# Nanobody variants against a Streptomyces flavin reductase

A valine on a β-strand, with an arginine close by on either side, marked the site examined on the target, a flavin reductase from Streptomyces. The binder was a 123-residue nanobody. All structures and binding effects described here were predicted by computation rather than measured in the laboratory.

Target sequence: MTVHATAAEPVTASLLRTTARCLPTGVTVVTSGLGPHVHGMTVNSFTTLSLEPPLVSFGVRHDARIRGLVERTGGFVVNVLAAEQTGLARWFANRNRPLGAESFTEVRTEGEPVTGGVRIAGTVGYFVCRAVRFIELGDHMLVVGLVQECGARENVPQLLFVNGELNAAPARPAERPRVEEQ

Starting nanobody: QVQLVESGGALVQPGGSLRLSCAASGFTSKIDVNRWYRQAPGKEREWVAGIFVASGYTSYEDSVKGRFTISRDDARNTVYLQMNSLKPEDTAVYYCAALAYSRGSRGGVYEYWGQGTQVTVSS

Residues were numbered sequentially along each chain, not by an antibody convention. Each round edited the best design so far, called the parent.

## Round 1: R35W

The predicted affinity of the R35W variant was far lower than the parent's. In CDR1, R35 had hydrogen-bonded to the backbone of target E71 and R72, whereas the variant had no reliable binding orientation. Tryptophan probably could not reproduce the reach and hydrogen-bond geometry of arginine. The edit was discarded.

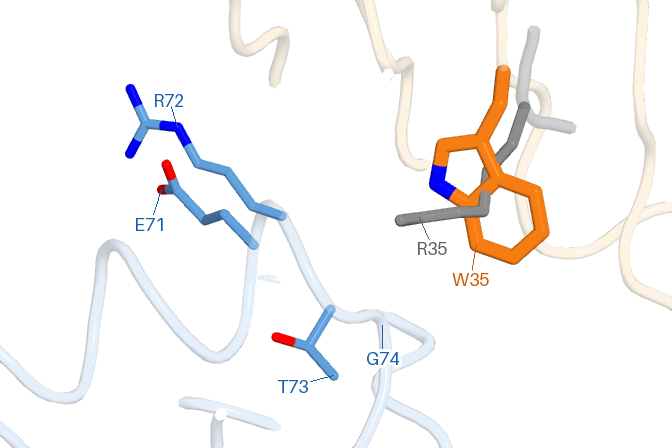
R35W beside target E71, R72, T73 and G74, with the old side chain gray, the new one orange and target residues blue. Dashes in these pictures mark polar contacts in a single prediction; the discussion ignores those that don't recur across predictions.

## Round 2: Y101W

Y101W was predicted to be highly detrimental to binding and was dropped. Y101, in CDR3, had hydrogen-bonded to target E52 and rested against E52, P53, P54 and L146. With tryptophan, the complex became uncertain, suggesting that a larger ring without the hydroxyl fitted this patch poorly.

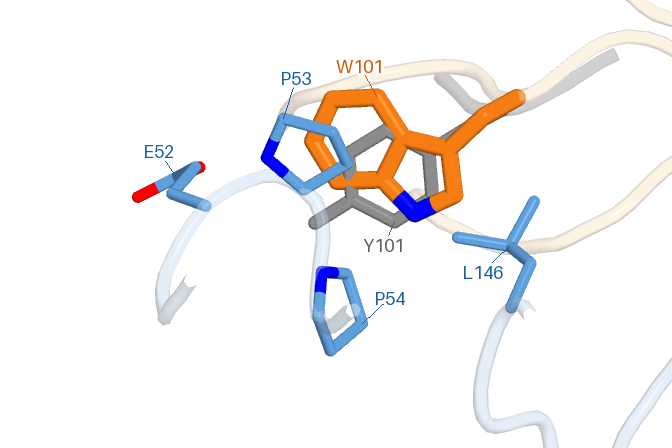
Y101W with target E52, P53, P54 and L146.

## Round 3: R103K

Given R103K, the nanobody was expected to bind about as well as before. In CDR3, R103 had formed a salt bridge with target E52; lysine still touched E52 but lacked the bridge. That pairing therefore seemed to contribute little, and the parent kept R103.

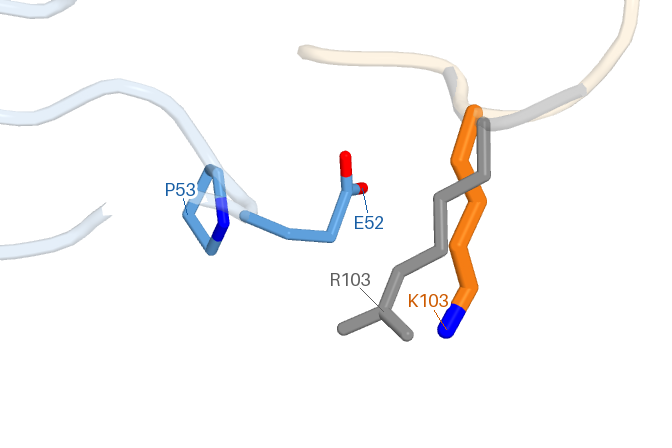
R103K near target E52 and P53.

## Round 4: E111L

Against the parent, E111L was computed to bind much more weakly. The CDR3 glutamate had made a salt bridge with target R130, and the variant could not be placed with confidence. Leucine offered no charge to complement the arginine, a likely cause of the loss. E111 was retained.

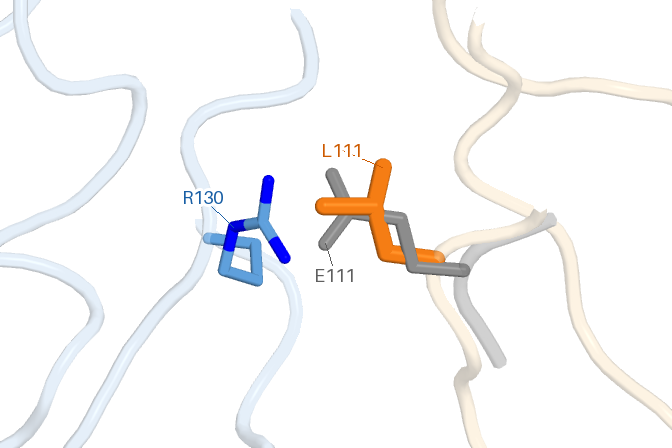
E111L, laid onto the parent's pose, with target R130.

## Round 5: R35G/S55I

Introducing R35G/S55I sharply lowered predicted binding, and neither edit was kept. Binder R35 had bonded to the backbone of target E71 and R72, while S55 in CDR2 had touched target R133. No dependable interface remained. Losing the bonds from R35 was a plausible cause, consistent with round 1, but the effect of S55I was not isolated.

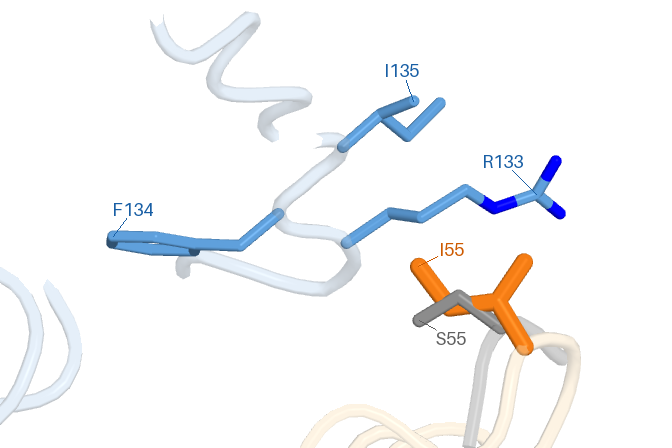
S55I, laid onto the parent's pose, with target R133, F134 and I135.

## Round 6: S55E/Y101P

Variant S55E/Y101P showed a large loss in modelled affinity and was set aside. Binder S55 had contacted target R133, and binder Y101 had engaged the target's E52–P54 loop and L146. The variant's placement was unresolved. Proline removed an aromatic ring and could have distorted CDR3, although this round alone could not assign the loss to either edit.

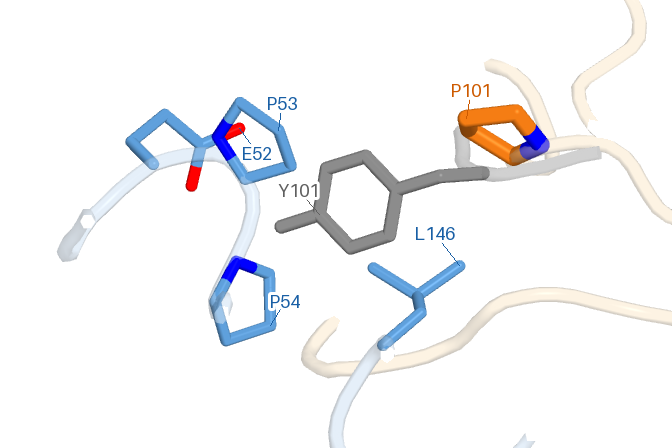
Y101P, laid onto the parent's pose, with target E52, P53, P54 and L146.

## Round 7: V33I/S59R

The computed affinity of V33I/S59R fell far below that of the parent, which was retained. V33 in CDR1 had lain against target V132, and S59 in CDR2 against target E71. The variant gave no trustworthy contacts. Either enlarged side chain might have crowded the interface, even though arginine could in principle have paired with the target glutamate.

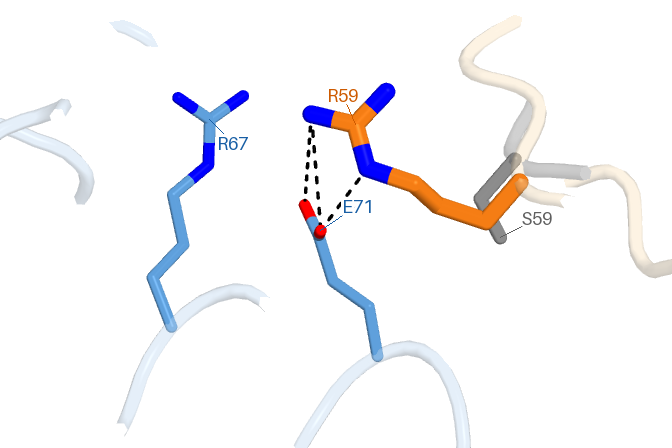
S59R with target R67 and E71.

## Round 8: S55E

Applied alone, S55E was predicted to benefit binding, and the variant became the parent. Glutamate preserved serine's contact with target R133 and added a salt bridge to it, while binder A54 also came against R133. Charge complementarity probably explained the gain. The result also pointed to Y101P as the damaging edit in round 6.

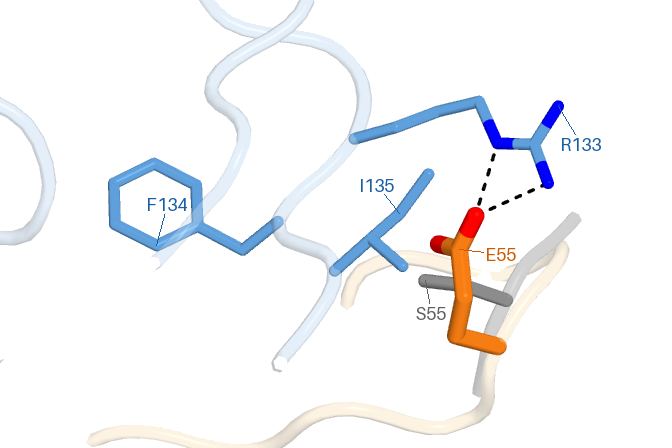
S55E beside target R133, F134 and I135.

## Round 9: E111Y

With E111Y, the new parent was expected to bind far worse, so E111 stayed. The edit removed the CDR3 carboxylate that had paired with target R130, and no convincing complex emerged. Like leucine, tyrosine apparently could not substitute for a negative charge, despite its polar hydroxyl.

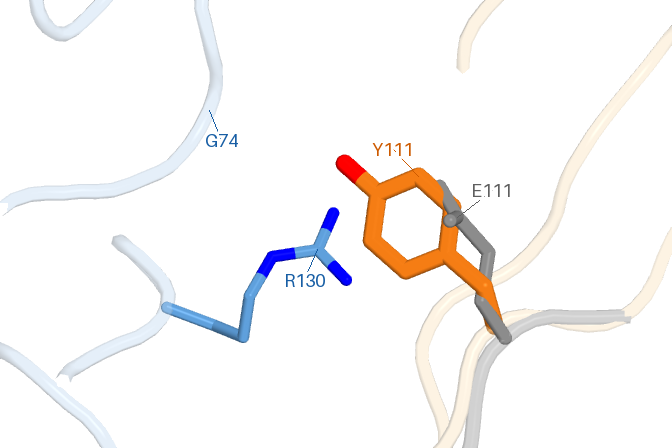
E111Y, laid onto the parent's pose, with target G74 and R130.

## Round 10: D32L

Relative to the parent, D32L gave stronger predicted binding and was carried forward with S55E. Both aspartate and leucine at this CDR1 position touched target V132, so the contacts alone did not explain the gain. Leucine plausibly made a better neighbor for the nonpolar valine and avoided the cost of stripping water from a carboxylate.

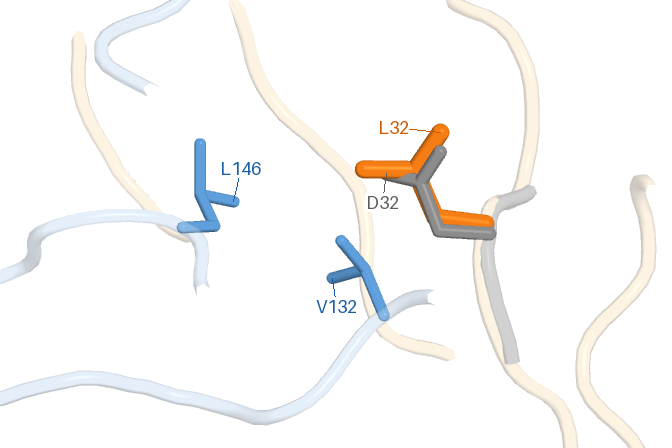
D32L with target V132 and L146.

## Round 11: F52W/E111D

Introducing F52W/E111D raised modelled binding, and both edits entered the parent. In CDR2, F52 had lain along target A131, V132, R133 and F134. Tryptophan kept V132 and F134, gave up R133, reached target E71, and now engaged A131 through a hydrogen bond to its backbone. Binder S59 also gained a hydrogen bond to E71.

In CDR3, the shorter D111 preserved the salt bridge with target R130. The indole NH, a donor absent from phenylalanine, offered a possible explanation for the gain, but neither edit was tested alone and the credit belonged to the pair.

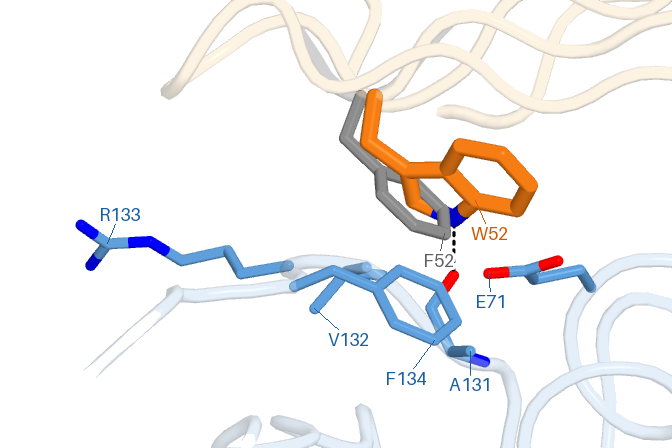
F52W with target E71, A131, V132, R133 and F134.

## Round 12: L32N

Variant L32N showed a large drop in predicted affinity and was rejected. Binder L32 had rested on target V132; with asparagine, the binding mode was undetermined. Leucine had now outranked both a charged and a neutral polar residue, supporting a preference for a hydrophobic side chain here.

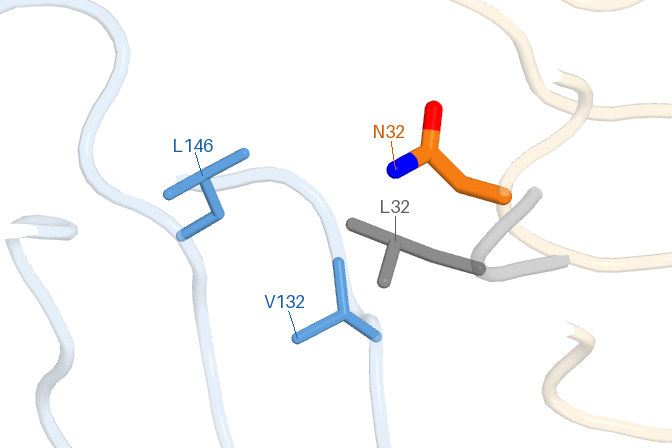
L32N near target V132 and L146.

## Round 13: E55Y

The modelled affinity of E55Y was much lower than the parent's. Binder E55 had formed a salt bridge with target R133 and, in this parent, also touched target I135. The variant could not be positioned reliably. Loss of charge, added bulk or both could have been responsible, and E55 was kept.

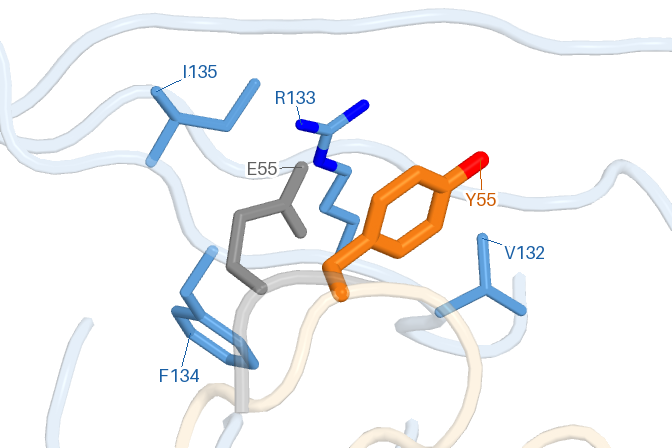
E55Y with target V132, R133, F134 and I135.

## Round 14: Y101F

Y101F was predicted to be detrimental to binding and was not adopted. Phenylalanine still met target P53 and L146 but lost tyrosine's hydrogen bond to E52 and its packing against E52 and P54. Elsewhere, binder V33 lost contact with target V132, and binder R103 no longer lay closely against E52. The hydroxyl thus appeared to help seat the ring and the surrounding interface.

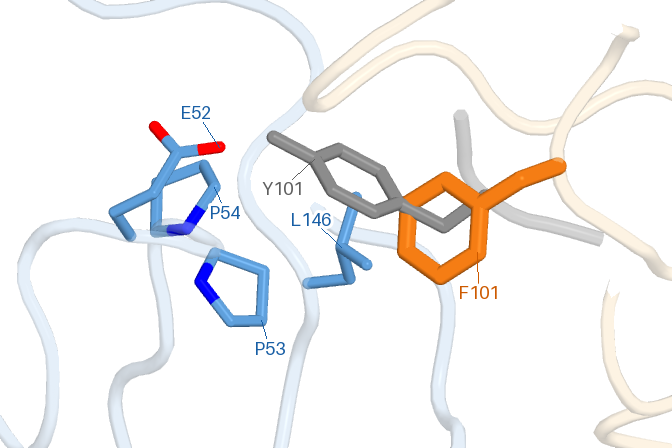
Y101F with target E52, P53, P54 and L146.

## Round 15: Y101I

Given Y101I, the nanobody was expected to bind worse, and the parent stood. Where tyrosine had engaged target E52, P53, P54 and L146, isoleucine made no persistent contact. Binder L32 and V33 also lost their contact with target V132, and binder R103 its packing against E52. The short, branched side chain probably could not span the patch that tyrosine covered.

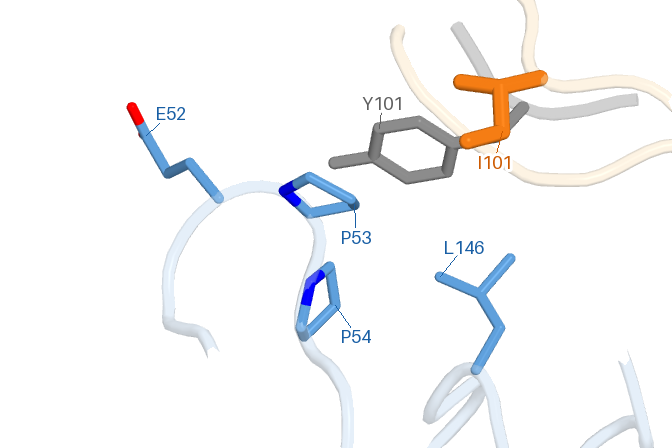
Y101I with target E52, P53, P54 and L146.

## Final design: D32L/F52W/S55E/E111D

The best design combined D32L, F52W, S55E and E111D. Its predicted binding was far better than that of the starting nanobody, and its interface was modelled with confidence.

Final sequence: QVQLVESGGALVQPGGSLRLSCAASGFTSKILVNRWYRQAPGKEREWVAGIWVAEGYTSYEDSVKGRFTISRDDARNTVYLQMNSLKPEDTAVYYCAALAYSRGSRGGVYDYWGQGTQVTVSS

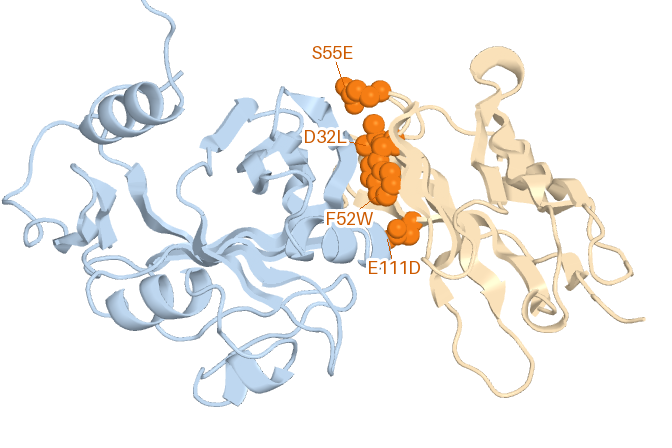
The final complex, with the target pale blue, the nanobody pale orange and the side chains that differ from the start as orange spheres.

## What the predictions favored

Along the target strand, the predictions favored a nonpolar center flanked by acidic residues. Binder L32, V33 and W52 covered target V132, while binder E55 and D111 paired with target R133 and R130, respectively. Either acid formed the salt bridge at position 111, and W52 and D111 were favored only as a jointly tested pair.

Beyond the strand, the predictions favored arginine at binder position 35, bonding to the backbone of target E71 and R72, and tyrosine at 101, offering a hydroxyl to target E52 and a ring to P53, P54 and L146. Binder position 103 tolerated lysine. Binder W47, Y57, E61, L99 and V109 also contacted the target but were never varied.

The predictions disfavored aspartate or asparagine at binder position 32, tryptophan at 35, tyrosine at 55, the uncharged residues tried at 111, and every tested replacement of Y101. R35G/S55I and V33I/S59R were also combinations to avoid.